A tryptophan in a loop, followed directly by three acidic residues, is the landmark of this site on elongation factor 1-delta. Beside it lie a few strands and an acidic helix, and the binder is an antibody Fv. Every structure and outcome here is a computed prediction, with no experimental check.

Target: MRIGRPKKPVLIAKSSILLVCKPWDDETDMAKLEECVRSVQADGLLWGTSKLVPVGYGIRKLQIACVVEDDKVGTDLLEEEITKFEDYVNPEWIAAFNKI

Starting Fv: VH: QVQLQESGPGLVKPSETLSLTCTVSGYSIGSFSFLGWIRQPPGKGLEWIGSIYSSGRTYYNPSLKTRVTISVDTSKNQFSLKLSSVTAADTAVYYCARLGKIISEGEPGTDKDRYIWGQGTMVTVSS VL: QSALTQPPSASGSPGQSVTISCTGTSSDVKIGGSVSWYQQHPGKAPKLMIYEISKRPSGVPDRFSGSKSGNTASLTVSGLQAEDEADYYCSSYQRKNRLVFGGGTKLTVL

Structure prediction before any mutation:
Amino acid sequence: MRIGRPKKPVLIAKSSILLVCKPWDDETDMAKLEECVRSVQADGLLWGTSKLVPVGYGIRKLQIACVVEDDKVGTDLLEEEITKFEDYVNPEWIAAFNKI
Amino acid sequence: QVQLQESGPGLVKPSETLSLTCTVSGYSIGSFSFLGWIRQPPGKGLEWIGSIYSSGRTYYNPSLKTRVTISVDTSKNQFSLKLSSVTAADTAVYYCARLGKIISEGEPGTDKDRYIWGQGTMVTVSS
Amino acid sequence: QSALTQPPSASGSPGQSVTISCTGTSSDVKIGGSVSWYQQHPGKAPKLMIYEISKRPSGVPDRFSGSKSGNTASLTVSGLQAEDEADYYCSSYQRKNRLVFGGGTKLTVL
Repeated sequence: MRIGRPKKPVLIAKSSILLVCKPWDDETDMAKLEECVRSVQADGLLWGTSKLVPVGYGIRKLQIACVVEDDKVGTDLLEEEITKFEDYVNPEWIAAFNKI
Repeated sequence: QVQLQESGPGLVKPSETLSLTCTVSGYSIGSFSFLGWIRQPPGKGLEWIGSIYSSGRTYYNPSLKTRVTISVDTSKNQFSLKLSSVTAADTAVYYCARLGKIISEGEPGTDKDRYIWGQGTMVTVSS
Repeated sequence: QSALTQPPSASGSPGQSVTISCTGTSSDVKIGGSVSWYQQHPGKAPKLMIYEISKRPSGVPDRFSGSKSGNTASLTVSGLQAEDEADYYCSSYQRKNRLVFGGGTKLTVL
């Protein structure tokens, strides 16, 4: 007989993710950048609130939140899909993860 | 503490393939890493060779693209460079680097370790 | 020819300020929000001094500052010290995820 660890009530493991998407320059259409990011759809992915954060020099970053179901949405999915928007997002974008 | 360390042969014969490995310690490269190779010929400037996301998507300097392969092995926490058909012009110090990090080391804006370079390894192409 | 143009040399006396420029060389090479500056002493790996145009990593003195105007980024070293004598490189990401470096500037402290 295997001894299992105690289980909580049925809950789906989730993480909160805050993405910081960086444009190429001050002429990058930030509304289109956000539209591209929000166009990423997957079962277990829910986009949340966003804001534009000034860096100075006319440049802003997109800070956007989402919640993912851990067993459905892997970090590699978000990386692959976000990096496809090469007209808008440079490779220095940042993600912050917090388990919920 | 995050560290990157280049390894591989210091001497490569002309027409052969230069092969280097970067071993990463202090974090897992399997999560949102943008990793790259940069070189510097003796007495000359820095030249970007190419970059790879931890997912395997690559980007190469157009001047080297036909000869370059960069790959990642997340199970070994390593990424690699292969540069084929080398000549004396490929003699340089080769650096591996983390050129961007997508996964948080903490709160947003905590990015002081995002740009980390290895110590470099000299590769000489000579008969 | 580098995609980013830097003066090949710059100099100043101790205590003075020196500014090193980094300019895109064509319409396809634009200075954006991803400008970094590296200091390199002989025989050493490059050290990051500035990222995202004007941000300093922890441990870099505040006498190093960065700025941008139009298609030119600038590194300013104020209160110049002998240890600042080094090569300085700018870098910037370009579209198609290409990383470009300037040709380098040799800073001499007189």

Numbering is sequential along each chain. I label antibody residues heavy or light, and unlabelled ones belong to the target. At the start, the light chain covers the Trp24 loop, heavy CDR-H1 and CDR-H2 face the helix around Glu79, and CDR-H3 runs along the strand at Ala95. Each mutant is compared with the parent, the best design so far.

The outcome of heavy Phe32→Tyr + light Tyr93→Leu is no real change in predicted binding. In CDR-H1, the phenylalanine lies against Thr75, Leu78, Glu79, Trp93 and Ala95, while the more polar tyrosine keeps only Glu79. In CDR-L3, the leucine holds on to Pro91 and trades Glu92 for Trp24. The effects may cancel, or both may be small.

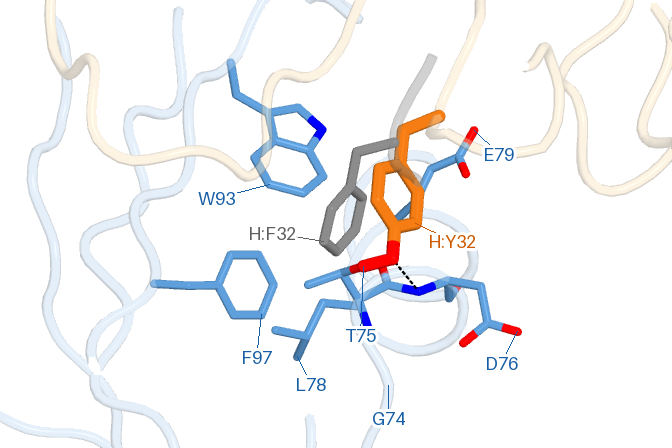
Heavy Phe32→Tyr near target Thr75, Glu79 and Trp93, with the old side chain gray, the new one orange and the target blue. Dashes in these pictures mark polar contacts in a single prediction; the description keeps to bonds found in a majority of the models.

In the light Tyr93→Met + light Gln94→Leu mutant, the modelled interaction is preserved. Methionine also swaps Glu92 for Trp24 and keeps Pro91, so a flexible nonpolar chain seems acceptable here. Light position 94 only grazes Trp24 with either residue.

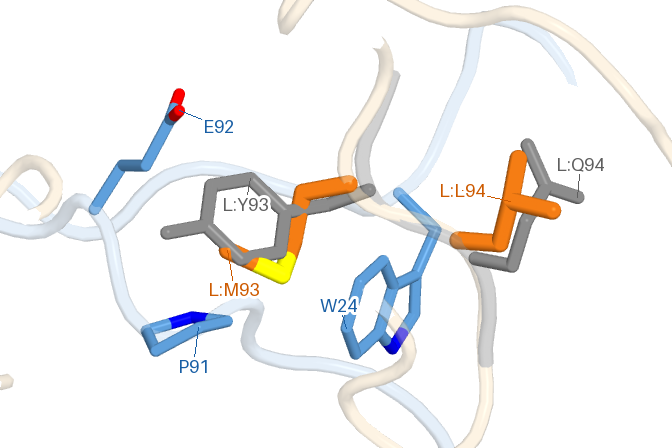
Light Tyr93→Met + light Gln94→Leu beside target Trp24, Pro91 and Glu92.

Here's the takeaway for heavy Tyr53→Glu + heavy Ser54→His: predicted binding deteriorates. This CDR-H2 tyrosine rests on Glu79, Thr83 and Pro91, whereas glutamate hardly reaches Thr83. The histidine hydrogen-bonds to Glu80 instead of the serine's Glu79, the pose shifts, and heavy Arg57 loses its Glu80 salt bridge. Replacing a ring with a negative charge beside an acidic helix is a plausible cause.

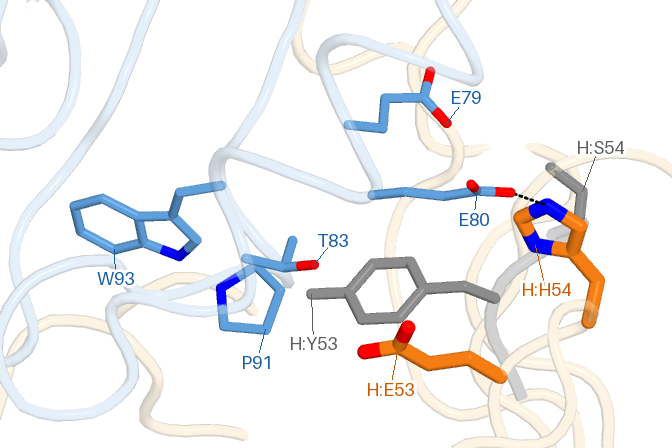
Heavy Tyr53→Glu + heavy Ser54→His near target Glu79, Glu80, Thr83 and Pro91.

Heavy Ser54→Thr + heavy Asp111→Asn is predicted to bind about as well as the parent. Threonine drops the hydrogen bond to Glu79, and the CDR-H3 asparagine loses only faint contact with Lys22 and Ile94. Neighbouring heavy Ser55 gains a hydrogen bond to Glu80, which may compensate.

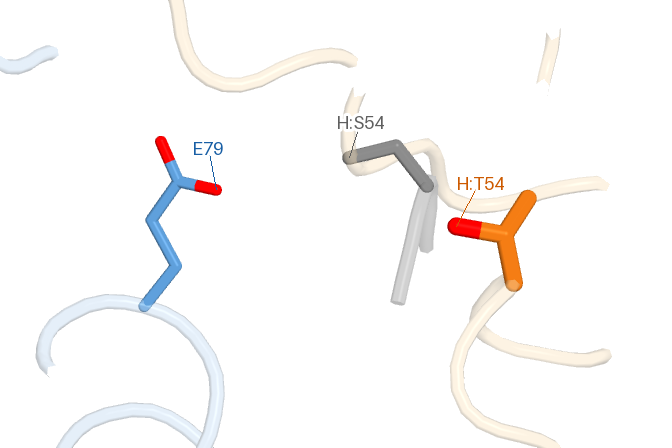
Heavy Ser54→Thr next to target Glu79.

The outcome of heavy Tyr53→Phe + light Tyr93→Leu + light Arg95→Met is a predicted gain in binding. The phenylalanine keeps Thr83 and Pro91, and the leucine spans Trp24, Pro91 and Glu92. The methionine gives up arginine's Asp25 salt bridge and its hydrogen bond to the Asp87 backbone, and lies against Trp24 and Asp87. Nonpolar packing around the tryptophan and proline may outweigh those losses, though no single mutation can take the credit. This becomes the parent.

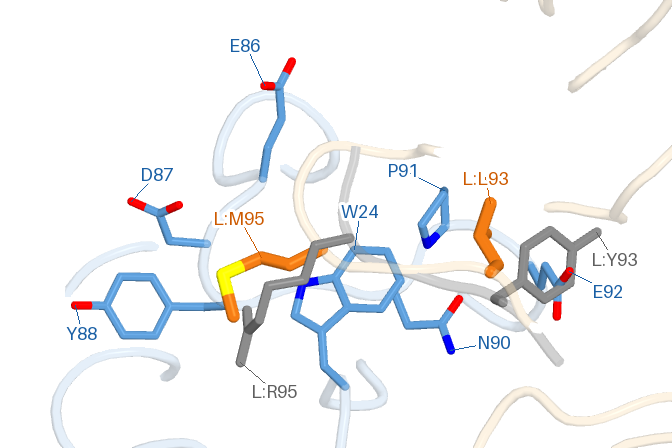
Light Arg95→Met + light Tyr93→Leu around target Trp24, Asp87, Pro91 and Glu92.

With heavy Ser55→Asp + light Asn97→Pro, the modelled interaction is preserved. Aspartate replaces a hydrogen bond to Glu80 with a like-charge encounter, and heavy Arg57 loses its salt bridge there. The CDR-L3 proline touches Pro91 as asparagine does. The contacts don't explain why the repulsion costs so little.

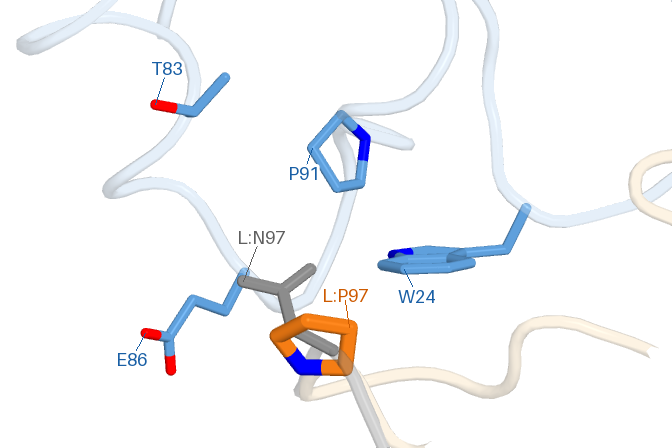
Light Asn97→Pro near target Trp24 and Pro91.

For heavy Phe53→Ile + heavy Arg57→Leu + heavy Ile102→Val, predicted binding deteriorates sharply. In CDR-H2, the arginine forms a salt bridge with Glu80, hydrogen-bonds to Thr83 and leans on Lys84, but leucine only brushes Glu80. The isoleucine exchanges Pro91 for Glu79, and the CDR-H3 valine loses packing on Glu79 and Ile94 while gaining a backbone bond to Ala95. I suspect the lost charge most.

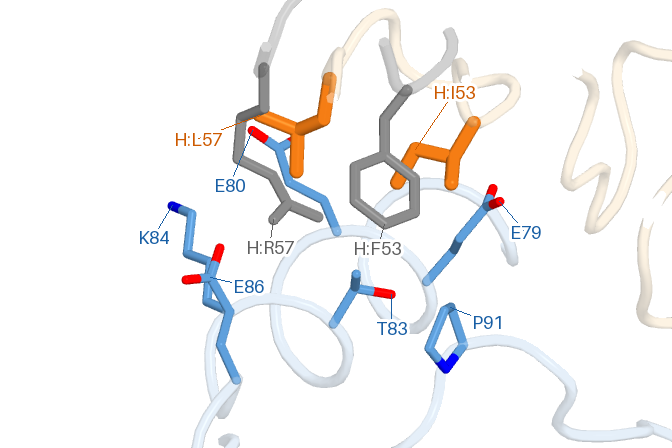
Heavy Arg57→Leu + heavy Phe53→Ile facing target Glu80, Thr83, Lys84 and Pro91.

Heavy Leu99→Phe + light Gly33→Ile is predicted to bind better than the parent. In CDR-L1, isoleucine keeps glycine's backbone hydrogen bond to Trp24 and adds side-chain packing against Lys22, Trp24 and Ile59, apparently filling an empty nonpolar space. Heavy position 99, in CDR-H3, goes from grazing Glu92 to no stable contact, so the isoleucine is the likelier contributor. Both mutations are carried forward.

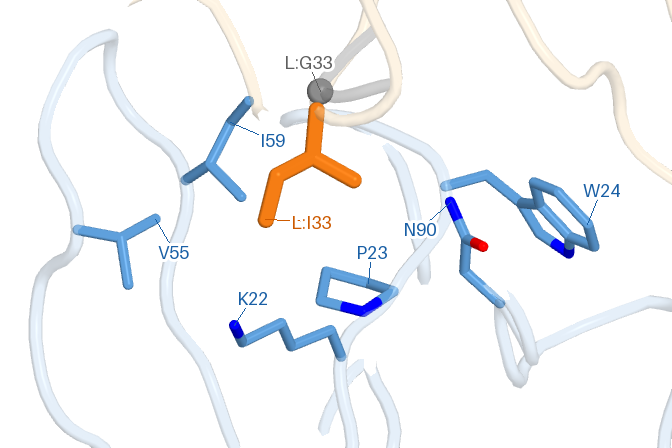
Light Gly33→Ile among target Lys22, Trp24 and Ile59.

The outcome of heavy Phe34→His + heavy Tyr115→Leu is a predicted loss of binding. The CDR-H1 phenylalanine covers Pro91, while the CDR-H3 tyrosine hydrogen-bonds to Glu92 and lies against it and Trp93. Neither replacement holds a lasting contact, which suggests that one or both large rings are needed to reach this loop.

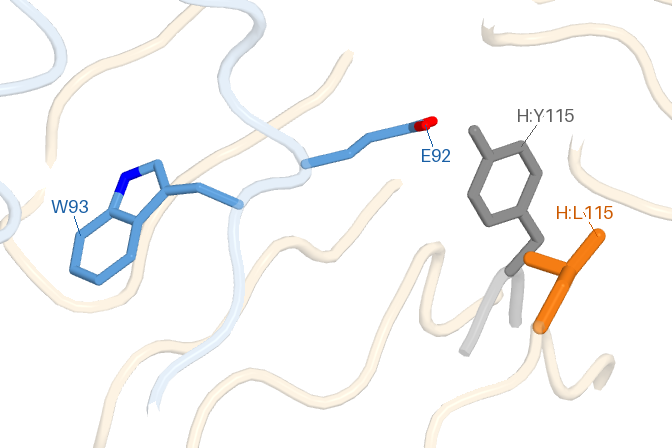
Heavy Tyr115→Leu by target Glu92 and Trp93.

In the light Leu93→Phe + light Asn97→Pro mutant, the modelled interaction is weakened. Phenylalanine keeps Glu92 but loses Trp24 and Pro91, while proline retains Pro91 and adds Trp24. Since that proline is tolerated in an earlier pairing, the ring is more suspect. Like the original tyrosine, it misses Trp24.

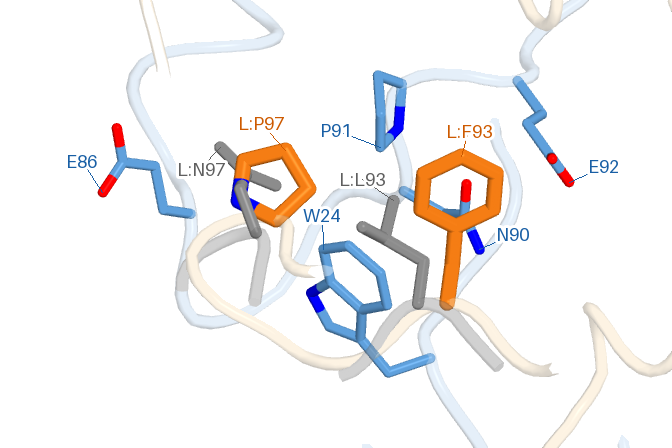
Light Leu93→Phe + light Asn97→Pro near target Trp24, Pro91 and Glu92.

The takeaway for heavy Phe53→Leu + heavy Ile102→Leu + light Ser54→Gly is that predicted binding deteriorates. Heavy Leu53 keeps Thr83 but misses Pro91. Heavy Leu102 just skims Ala95, where isoleucine fits against Glu79, Ile94 and Ala95, so branching may matter even at equal size. The CDR-L2 glycine loses only a faint touch on Tyr57.

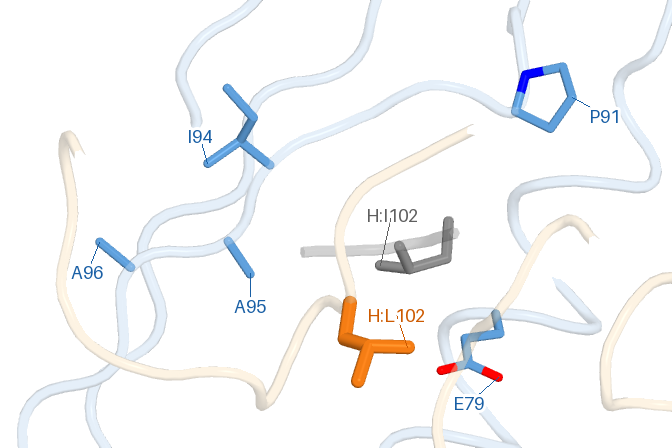
Heavy Ile102→Leu near target Glu79, Ile94 and Ala95.

Heavy Phe32→Gly + heavy Lys101→Gly is judged better than the parent in predicted binding. Removing the ring sacrifices packing on Asp76, Glu79, Glu80 and Thr83, but the flanking heavy Ser31 and heavy Ser33 gain backbone hydrogen bonds to Thr75, Asp76 and Glu79. In CDR-H3, a lysine that scarcely meets Glu92 and Ile94 becomes a glycine bonded backbone to backbone with Ile94. Shedding bulk probably lets the loops settle closer. This is the new parent.

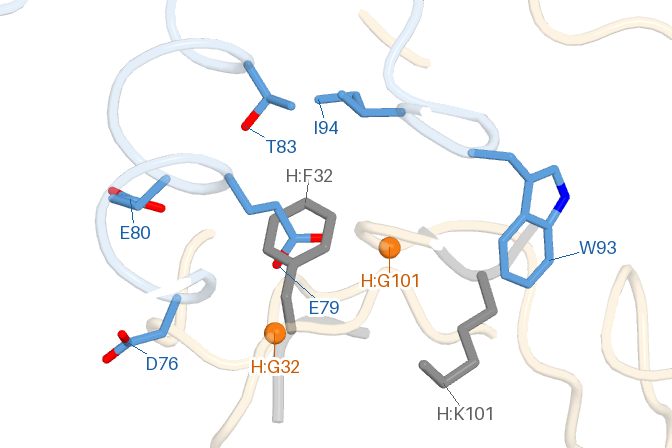
Heavy Phe32→Gly + heavy Lys101→Gly near target Asp76, Glu79, Trp93 and Ile94.

The outcome of heavy Gly100→Asp + heavy Tyr115→Phe + light Gly32→Ser is a large predicted loss of binding. Without its hydroxyl, heavy Phe115 stays against Glu92 but loses the hydrogen bonds to Glu92 and Trp93. Aspartate brings a negative charge near Glu92, where glycine lightly touches Glu79 and Pro91 through Trp93. The serine remains marginal beside Trp24 and Asp25. Either heavy mutation could explain the drop.

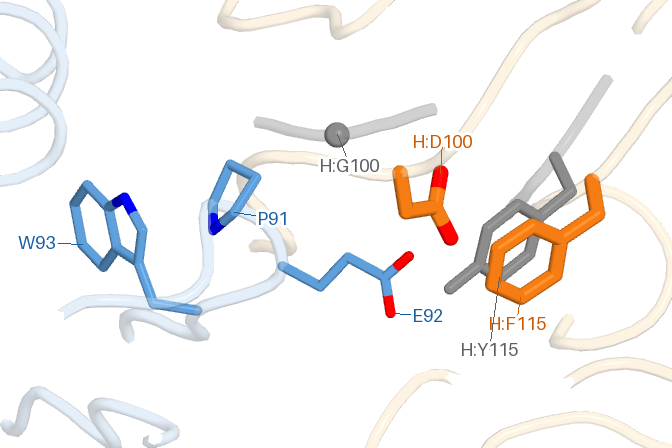
Heavy Tyr115→Phe + heavy Gly100→Asp beside target Pro91, Glu92 and Trp93.

With heavy Arg57→Leu + light Gln94→Asp, the modelled interaction is greatly weakened. By now the arginine forms salt bridges with both Glu80 and Glu86, and leucine makes no stable contact. Light position 94 still only grazes Trp24, so the evidence leans toward the missing arginine.

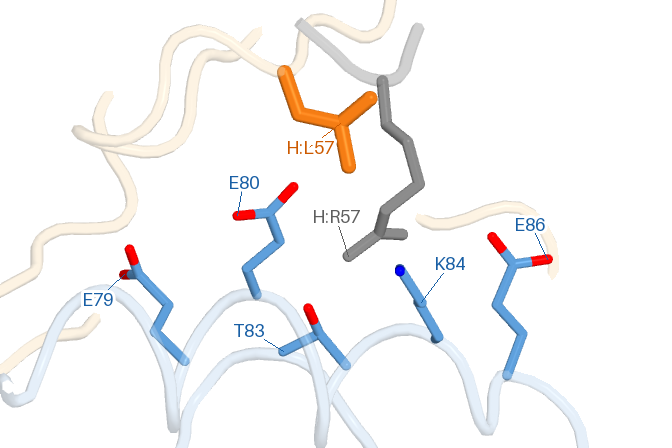
Heavy Arg57→Leu facing target Glu80, Thr83, Lys84 and Glu86.

For heavy Gly101→Arg + light Ser34→Phe + light Met95→Glu, predicted binding deteriorates badly. Arginine loses the backbone bond to Ile94, consistent with long side chains fitting poorly here. The CDR-L1 phenylalanine trades a hydrogen bond to Glu92 for packing on Lys22, Trp24 and Asn90. Glutamate keeps Trp24 but leaves Asp87, possibly repelled. The blame can't be divided.

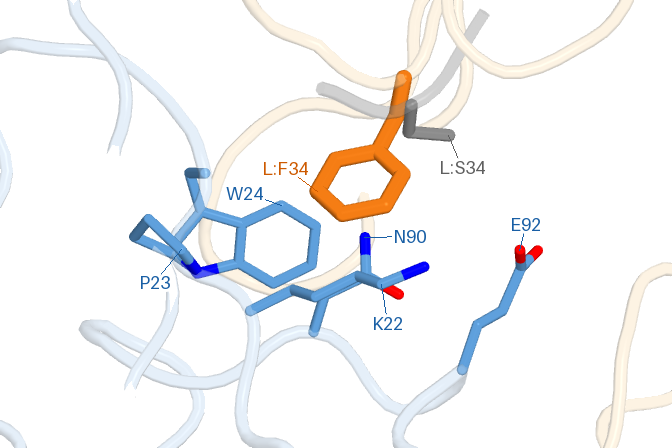
Light Ser34→Phe among target Lys22, Trp24, Asn90 and Glu92.

Heavy Arg57→Phe + light Ile33→Val is predicted to bind worse than the parent. Phenylalanine replaces none of arginine's contacts with Glu80, Thr83, Lys84 and Glu86, so bulk alone seems no substitute for charge and reach. The shorter valine keeps Lys22, Trp24 and Ile59 but loses Pro23 and Lys61.

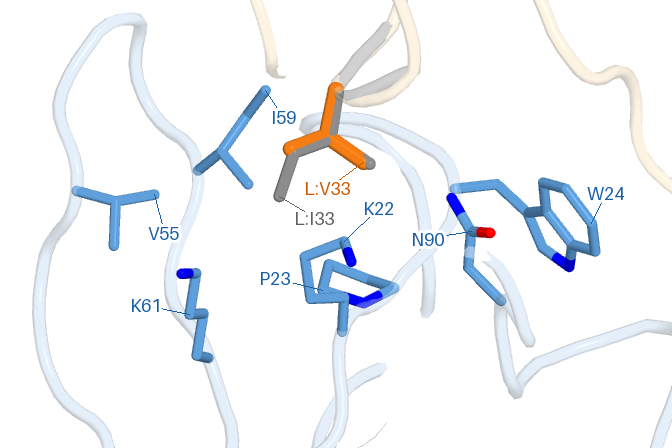
Light Ile33→Val near target Lys22, Pro23, Trp24, Ile59 and Lys61.

The best design overall combines heavy Phe32→Gly + Tyr53→Phe + Leu99→Phe + Lys101→Gly with light Gly33→Ile + Tyr93→Leu + Arg95→Met. It is predicted to bind far better than the start, with a confidently modelled interface.

Final Fv: VH: QVQLQESGPGLVKPSETLSLTCTVSGYSIGSGSFLGWIRQPPGKGLEWIGSIFSSGRTYYNPSLKTRVTISVDTSKNQFSLKLSSVTAADTAVYYCARFGGIISEGEPGTDKDRYIWGQGTMVTVSS VL: QSALTQPPSASGSPGQSVTISCTGTSSDVKIGISVSWYQQHPGKAPKLMIYEISKRPSGVPDRFSGSKSGNTASLTVSGLQAEDEADYYCSSLQMKNRLVFGGGTKLTVL

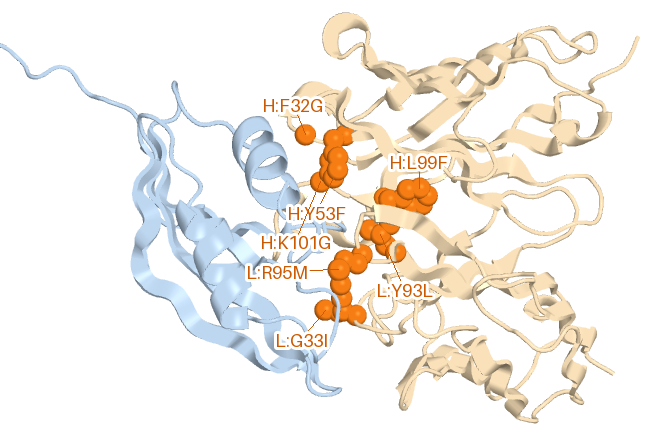
The final complex, with the target pale blue, the binder pale orange and the side chains that differ from the start as orange spheres.

So what does this target want? Around Trp24 and Pro91, the predictions favor nonpolar side chains: isoleucine at light 33, leucine at light 93, methionine at light 95, and phenylalanine at heavy 34 and heavy 53. For the acidic surface, they favor arginine at heavy 57 reaching Glu80 and Glu86, plus a hydrogen-bonding tyrosine at heavy 115 for Glu92 and Trp93. Light Lys30, never varied, pairs with Asp25, Asp26 and Glu27. Glycines at heavy 32 and heavy 101 appear to let the backbone bond to the helix and strand, with heavy Ile102 packed between them.

The predictions argue against making heavy 57 hydrophobic, losing the ring at heavy 53, replacing heavy Tyr115 or restoring bulk at heavy 101. They also disfavor acids at heavy 53, heavy 100 and light 95, although one is tolerated at heavy 55. All these mutations come in combinations, so each single-position preference remains an inference.